The target was the nucleotidyltransferase AbiEii toxin of a type IV toxin-antitoxin system from Algoriphagus antarcticus, possibly just one domain of it: MMFGLIFRKERLFPSILILLILLHEEFQKSTPKIRTHRLSRHLYDLGRILESEFAAKALASPELYMDIVHHRRVLTKINGLDYSKHAPKYLNPIPPTSMRDSWATDYKIMQEHMIYGDSLPFEQLLSKLTGLKAKINQLDWEIEVKK

The starting design was a 70-residue minibinder: GPVVDEEELLNEPAYLYLMVADRGDPKEDEADNLFSRAIEAILTGDEKEAEKIEKEAEKFYKDFMKELAQ

Modelled complex:
Amino acid sequence: MMFGLIFRKERLFPSILILLILLHEEFQKSTPKIRTHRLSRHLYDLGRILESEFAAKALASPELYMDIVHHRRVLTKINGLDYSKHAPKYLNPIPPTSMRDSWATDYKIMQEHMIYGDSLPFEQLLSKLTGLKAKINQLDWEIEVKK
Amino acid sequence: GPVVDEEELLNEPAYLYLMVADRGDPKEDEADNLFSRAIEAILTGDEKEAEKIEKEAEKFYKDFMKELAQ
Repeated sequence: MMFGLIFRKERLFPSILILLILLHEEFQKSTPKIRTHRLSRHLYDLGRILESEFAAKALASPELYMDIVHHRRVLTKINGLDYSKHAPKYLNPIPPTSMRDSWATDYKIMQEHMIYGDSLPFEQLLSKLTGLKAKINQLDWEIEVKK
Repeated sequence: GPVVDEEELLNEPAYLYLMVADRGDPKEDEADNLFSRAIEAILTGDEKEAEKIEKEAEKFYKDFMKELAQ
């Protein structure tokens, strides 16, 4: 039975929030510092987890979200990162328009080498994640940020 | 209080990747591979692969934390 690892499946709902924050932090960088190599698979992974029953639980978990953000602030050494932008209304998992061609190319490589079976065309994946972004940006969860 | 045990969060493959990525660590590609493989194994129900990845992630995390402490 593929679900015999129930405790591991319970860990999928934190992964949605972690993927959102990972992508958000990358896309806050200035364009020359935004990395591409093999990172577009995280867009795919996020899209796959959204198909699971855990998506709704993740979007109903403000305390978990705040714990992850707090942990990021404590562990990160990135000067200049504005952690007030980790509030859900500012969260952005979508590559900037200027990076979309490079991320589409990386995604094609990931589809050929790392992703087996069906995967959405890049534009449809972005459309799905834009829908997720809209849902997250409507959340009014507060974060505490010291600058 | 916290919703998730911090020790459990630190064992998440996605969170391990974030820690490695923050430092610009040369192991970033390995962490990324473990993370994506774990998600795929769990979602497709590949229990053998999920168990293998969990062991690999545990070893990777311990090695990474030793290097971080140096």

The site was largely helical. The target offered nonpolar side chains such as Leu12, Ile18, Leu22, Leu64 and Leu75, a polar stretch including Arg38, Arg41, His42 and Asp45, and loops near its N-terminus and around Thr76. Nothing here was measured: structures and binding effects alike were computed.

Each design was built on the current lead, initially the starting sequence, and its substitutions were kept only if it took over. Throughout, the substituted residues are the binder's, and the partners they touch are the target's.

We begin with glutamate 47 to aspartate, in the fourth helix, where the glutamate rested on Leu5. Predicted engagement of the target persisted essentially unchanged. The shorter aspartate had no steady partner, suggesting that the contact was dispensable.

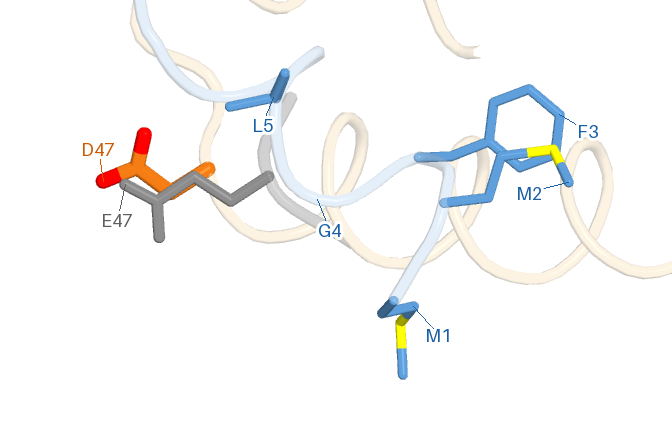
Glutamate 47 to aspartate near target Leu5, with the old side chain gray, the new one orange and target residues blue. Throughout, dashed lines are the polar contacts of just the one model drawn; some don't hold up in repeat predictions, and the text doesn't count them.

Methionine 19 to leucine changed a second-helix residue lying against Leu75. Versus the current lead, this was probably an equally good binder. Leucine lost that contact, apparently at little cost.

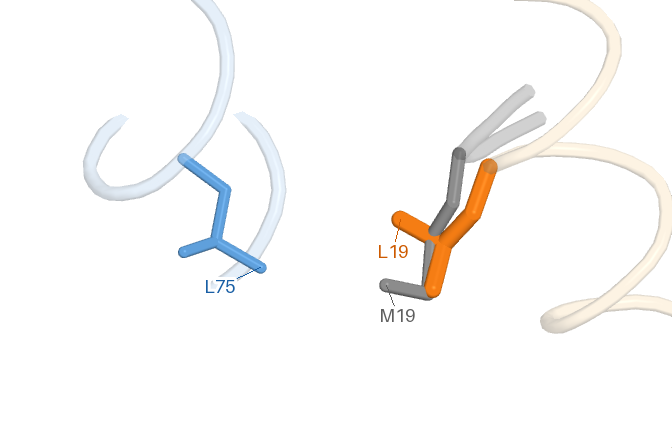
Methionine 19 to leucine, with target Leu75.

Next came aspartate 32 to glutamine, in the third helix. The aspartate formed a salt bridge with Arg41 and a hydrogen bond with His42. The substitution made predicted binding far stronger, and this design became the current lead. Glutamine hydrogen-bonded to Arg38, including its backbone, and to His42, while nestling against both. Its longer reach and its amide, which both donates and accepts hydrogen bonds, likely suited this spot better than a negative charge.

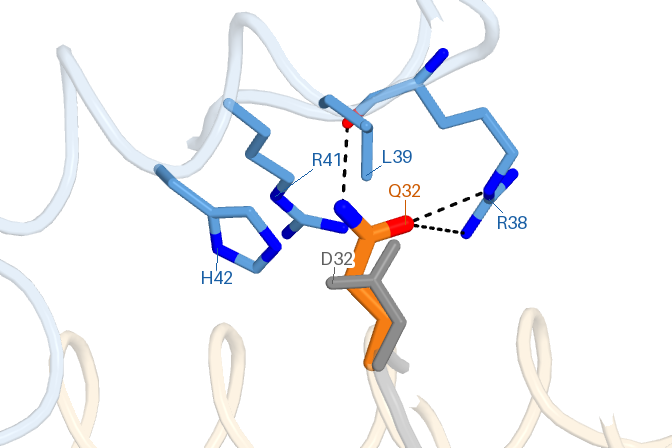
Aspartate 32 to glutamine, with target Arg38, Arg41 and His42.

Valine 3 to asparagine was paired with leucine 43 to valine. Val3, in the opening loop, grazed Asp67, while Leu43, in the third helix, touched Leu12, Arg48 and Ile49. Modelled engagement waned. Asn3 found no stable partner and Val43 kept only Arg48. Reduced nonpolar packing was a plausible cause, though either substitution could have contributed.

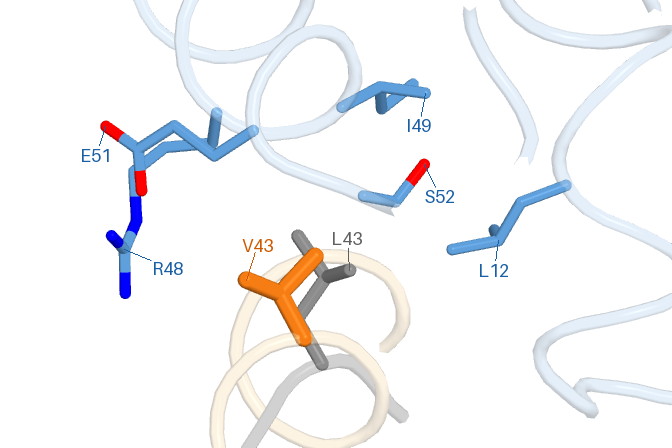
Leucine 43 to valine, with target Leu12, Arg48 and Ile49.

Another design combined valine 4 to isoleucine with phenylalanine 35 to histidine. Val4 leaned on Asp67 and hydrogen-bonded to it through the backbone; Phe35, in the third helix, met Ser15 and Leu19. This was probably the stronger binder, and it became the current lead, retaining Gln32. Ile4 reached Leu64 and made backbone hydrogen bonds to Asp67 and His71, while His35 settled against His42. A better-seated opening loop may have helped, but neither substitution was tested alone.

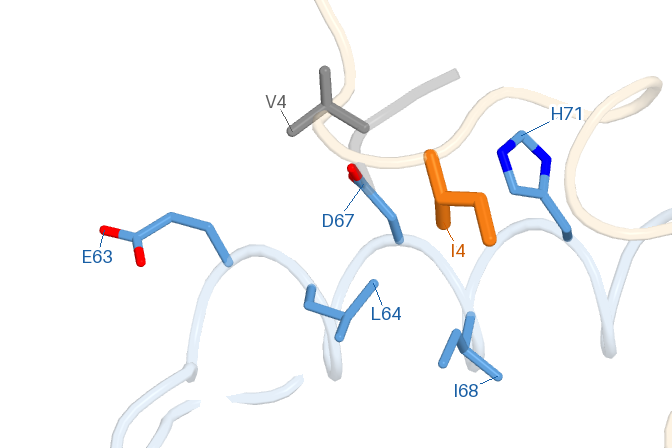
Valine 4 to isoleucine, with target Leu64, Asp67 and His71.

Leucine 18 to methionine came with asparagine 33 to aspartate. The leucine, in the second helix, contacted Ile18, Leu22 and Arg72; the asparagine hydrogen-bonded to Arg38. Together they made computed binding about the same. Methionine kept those partners and added Ile21, while aspartate switched to a salt bridge with Arg41, seemingly an even trade.

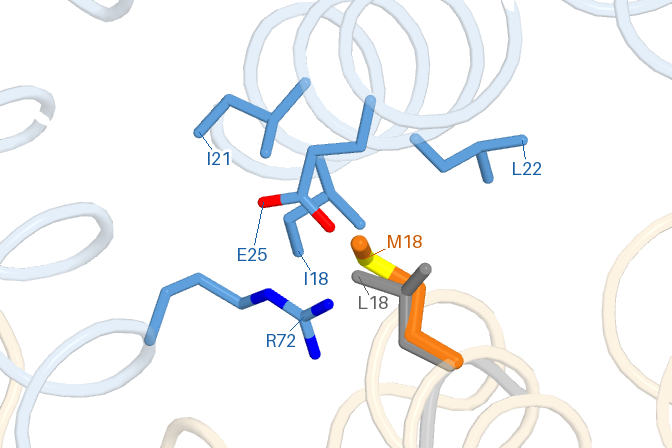
Leucine 18 to methionine, with target Ile18, Ile21, Leu22 and Arg72.

Tyrosine 15 to phenylalanine accompanied isoleucine 42 to tyrosine. Tyr15 lay against Ile18, Arg72 and Leu75, and Ile42 against Phe7, Lys9 and Leu12. Predicted engagement held roughly steady. The binder shifted, with Phe15 on Pro14 and Ile18, and Tyr42 on Arg8, Arg11 and Leu12, hydrogen-bonding to Arg11. These contacts may have offset the lost backbone bonds of the binder's Ile4.

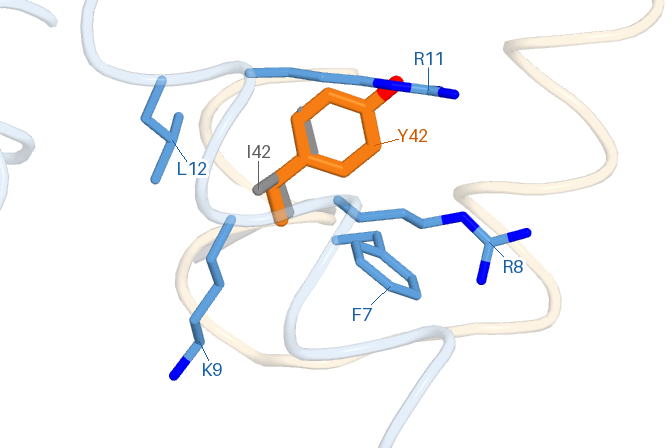
Isoleucine 42 to tyrosine, with target Arg8, Arg11 and Leu12.

Glutamate 6 to phenylalanine joined leucine 18 to isoleucine. Glu6, in the first helix, touched Leu75, and Leu18 sat on Ile18, Leu22 and Arg72. Versus the current lead, this was probably a much weaker binder. Yet phenylalanine added His71 and isoleucine kept all of leucine's partners, so these contacts did not explain the drop.

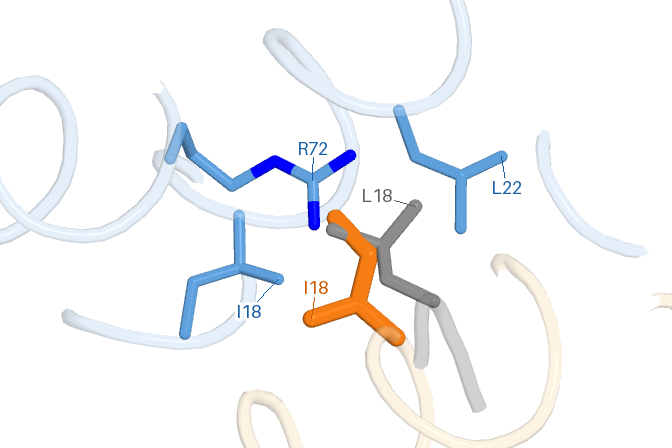
Leucine 18 to isoleucine, with target Ile18, Leu22 and Arg72.

Proline 2 to methionine altered an opening-loop residue that only brushed Asp67. It made predicted binding much weaker. Methionine had no lasting contact, and the binder's Ile4 lost its backbone bond to His71. Proline's rigidity may have helped organize the loop.

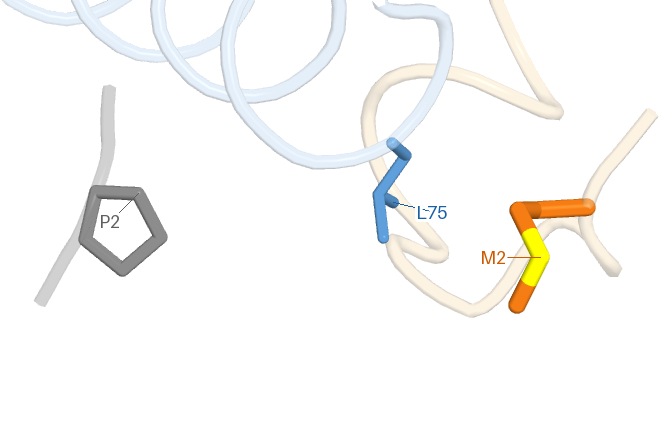
Proline 2 to methionine, with target Leu75 and the old binder overlaid on the new pose.

Then came valine 3 to tyrosine with isoleucine 39 to phenylalanine. Val3 touched Glu63 and Leu64, with a backbone bond to Asp67; Ile39, in the third helix, met Asp45 and Ile49. Computed engagement waned sharply. Tyr3 spread over Leu64, Asp67 and Ile68, and Phe39 added Leu12 and Ser15, but the binder's Ile4 left Leu64. One or both rings may have disturbed the fit.

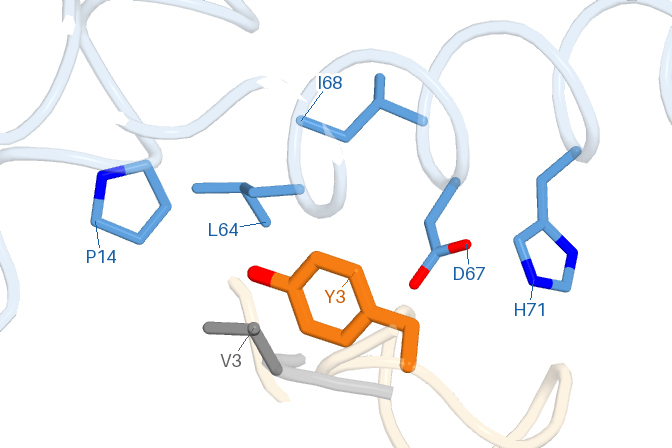
Valine 3 to tyrosine, with target Leu64, Asp67 and Ile68 and the old binder overlaid on the new pose.

Isoleucine 4 to tyrosine was combined with aspartate 22 to alanine. Ile4 held Leu64, Asp67 and His71. Asp22, in the second helix, made a salt bridge with Arg72, hydrogen-bonded to Thr76 and touched Ile78. This was probably a far weaker binder than the current lead. Tyrosine gained Arg11 and Pro14 but lost the backbone bonds, and alanine scarcely reached aspartate's partners. Either loss could have mattered.

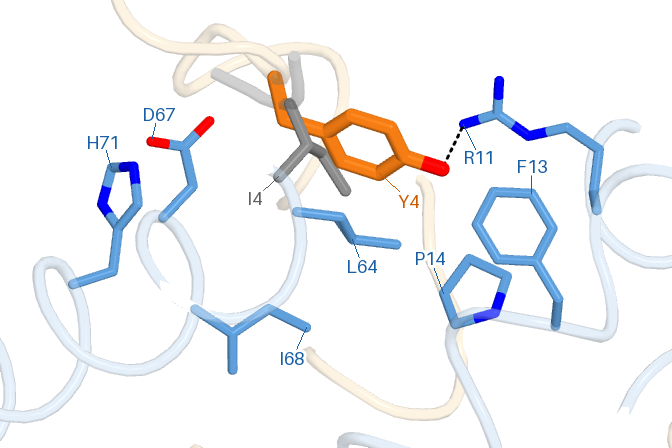
Isoleucine 4 to tyrosine, with target Arg11, Pro14 and Leu64.

Alanine 21 to methionine enlarged a second-helix residue that skimmed Arg35. It made modelled binding weaker. Methionine reached Leu39 and formed a backbone hydrogen bond with Arg35, but the binder's Glu12 and Tyr15 both left Ile18. The bulk perhaps displaced the helix.

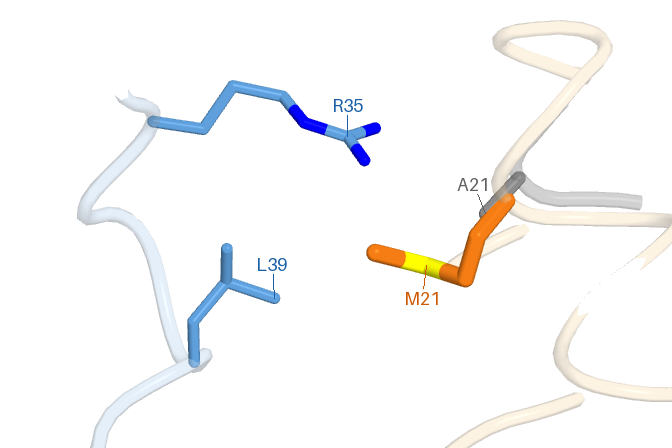
Alanine 21 to methionine, with target Arg35 and Leu39.

Aspartate 22 to tryptophan replaced the partner of Arg72, Thr76 and Ile78. Predicted engagement fell steeply. Tryptophan kept only Ile78, suggesting that a large ring could not stand in for the salt bridge and hydrogen bond.

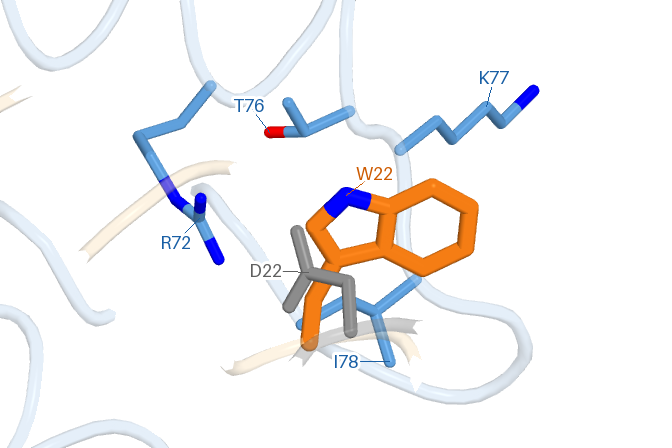
Aspartate 22 to tryptophan, with target Arg72, Thr76 and Ile78.

Aspartate 5 to serine came with glutamate 54 to asparagine. Asp5 grazed His71, and Glu54, in the fourth helix, lightly touched Phe3, Gly4 and Ile6. Versus the current lead, this was probably the weaker binder. Serine remained marginal, while asparagine met Ile6 and Phe7 and hydrogen-bonded to the latter's backbone. Removing two negative charges near an arginine-rich site may have hurt, though the local contacts gave no clear answer.

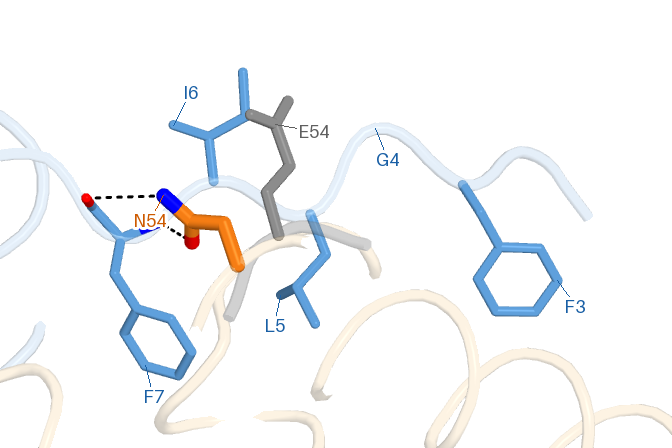
Glutamate 54 to asparagine, with target Ile6 and Phe7.

Asparagine 11 to alanine changed a first-helix residue hydrogen-bonded to the backbone of Met2. It made predicted binding no different to speak of. Alanine simply rested on Met2, so the bond appeared optional.

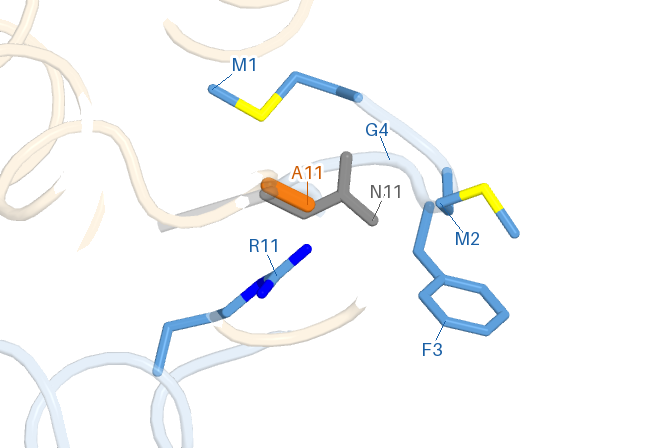
Asparagine 11 to alanine, with target Met2.

Aspartate 22 to isoleucine returned to the residue facing Arg72, Thr76 and Ile78. Modelled engagement dropped heavily. Isoleucine hardly reached Arg72 and Thr76, and the binder shifted. Every replacement here, small, aromatic or branched, had removed the carboxylate, pointing to its polar bonds as the likely requirement.

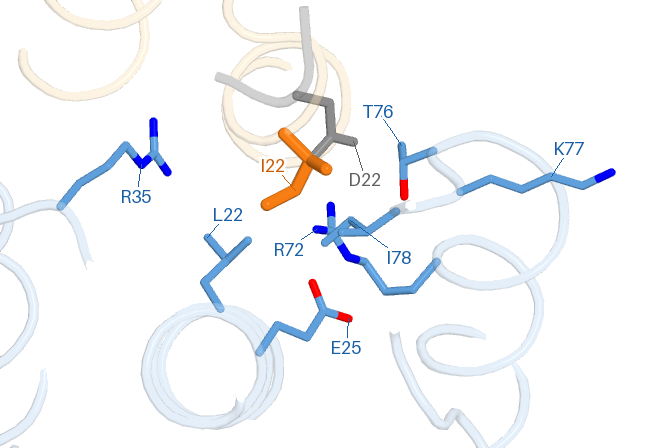
Aspartate 22 to isoleucine, with target Arg72, Thr76 and Ile78.

Aspartate 29 to asparagine neutralized a third-helix residue that lay against Arg38 in a salt bridge. This was probably a weaker binder than the current lead. Asparagine still touched and hydrogen-bonded to Arg38, so with shape nearly preserved, the missing charge was the likely cause.

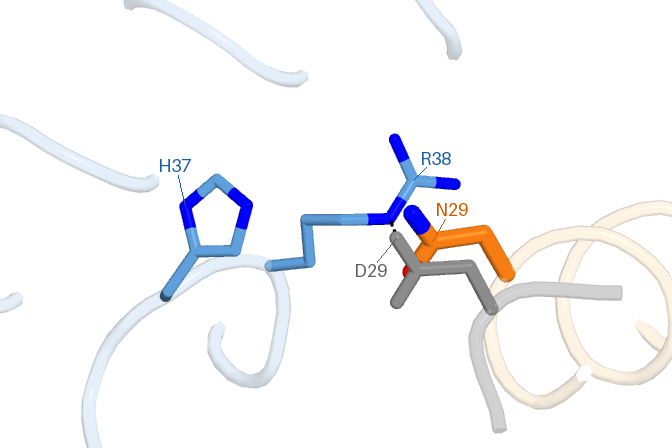
Aspartate 29 to asparagine, with target His37 and Arg38.

Alanine 21 to methionine reappeared alongside isoleucine 39 to arginine. Ala21 skimmed Arg35, and Ile39 sat on Asp45 and Ile49. The pair made computed binding far weaker. Met21 now touched Leu22 and His42, while Arg39 kept Ile49 and formed a salt bridge with Asp45. Methionine alone had cost less, so arginine probably added harm, perhaps through crowding or burying its charge.

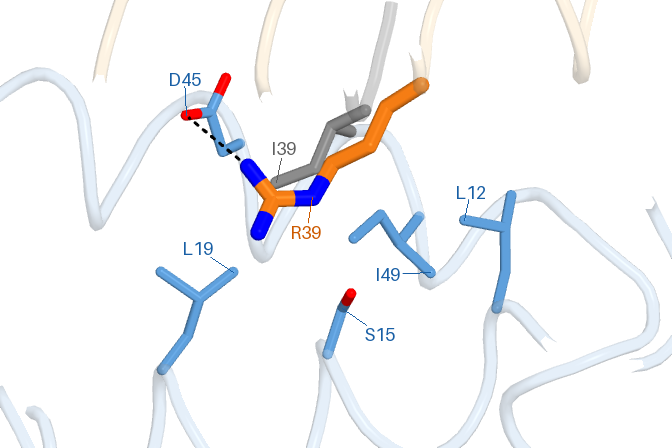
Isoleucine 39 to arginine, with target Asp45 and Ile49.

Glutamate 12 to serine was paired with arginine 23 to tyrosine. Glu12, in a loop, formed a salt bridge with Arg11 and lay across Pro14 and Ile18; Arg23 had no steady partner. Predicted engagement waned greatly. Serine merely brushed Leu5, and tyrosine made no stable contact. Losing the glutamate's interactions was the likelier cause, though it was not isolated.

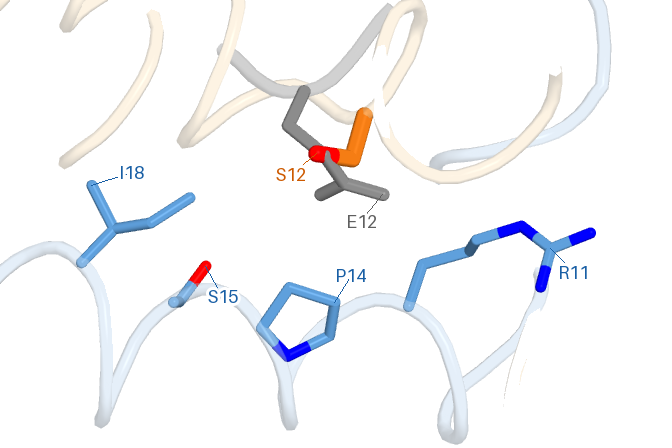
Glutamate 12 to serine, with target Arg11, Pro14 and Ile18.

The best design overall carried aspartate 32 to glutamine, valine 4 to isoleucine and phenylalanine 35 to histidine. It was predicted to bind far better than the start, with a confidently modelled interface: GPVIDEEELLNEPAYLYLMVADRGDPKEDEAQNLHSRAIEAILTGDEKEAEKIEKEAEKFYKDFMKELAQ

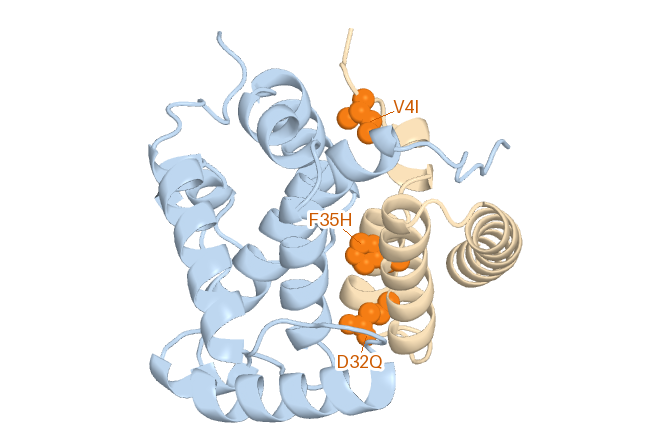
The final complex, with the target pale blue, the binder pale orange and side chains differing from the start as orange spheres.

So what did this target want? The predictions most clearly favored glutamine at binder position 32, bonding to the target's Arg38 and His42, and aspartates at 22 and 29, facing its Arg72 and Arg38. Less directly, they supported glutamate at 12 opposite the target's Arg11, and isoleucine at 4 together with histidine at 35. Proline at 2 and a small residue at 21 were preferred.

Nonpolar packing came from the binder's Tyr15, Tyr17 and Leu18 around the target's Ile18 and Leu22, and from the binder's Ile39, Ile42 and Leu43 around the target's Leu12 and Ile49. Binder positions 11, 19 and 47 tolerated the substitutions tried.

The predictions argued against removing the acids at 12, 22 and 29 or enlarging position 21. They also discouraged aromatics at 3, 4, 6 and 39, and arginine at 39, although those appeared only in paired substitutions. Added contacts often came with weaker predicted binding, so the designs to favor were those that preserved the salt bridges at 12, 22 and 29 and kept the opening loop seated.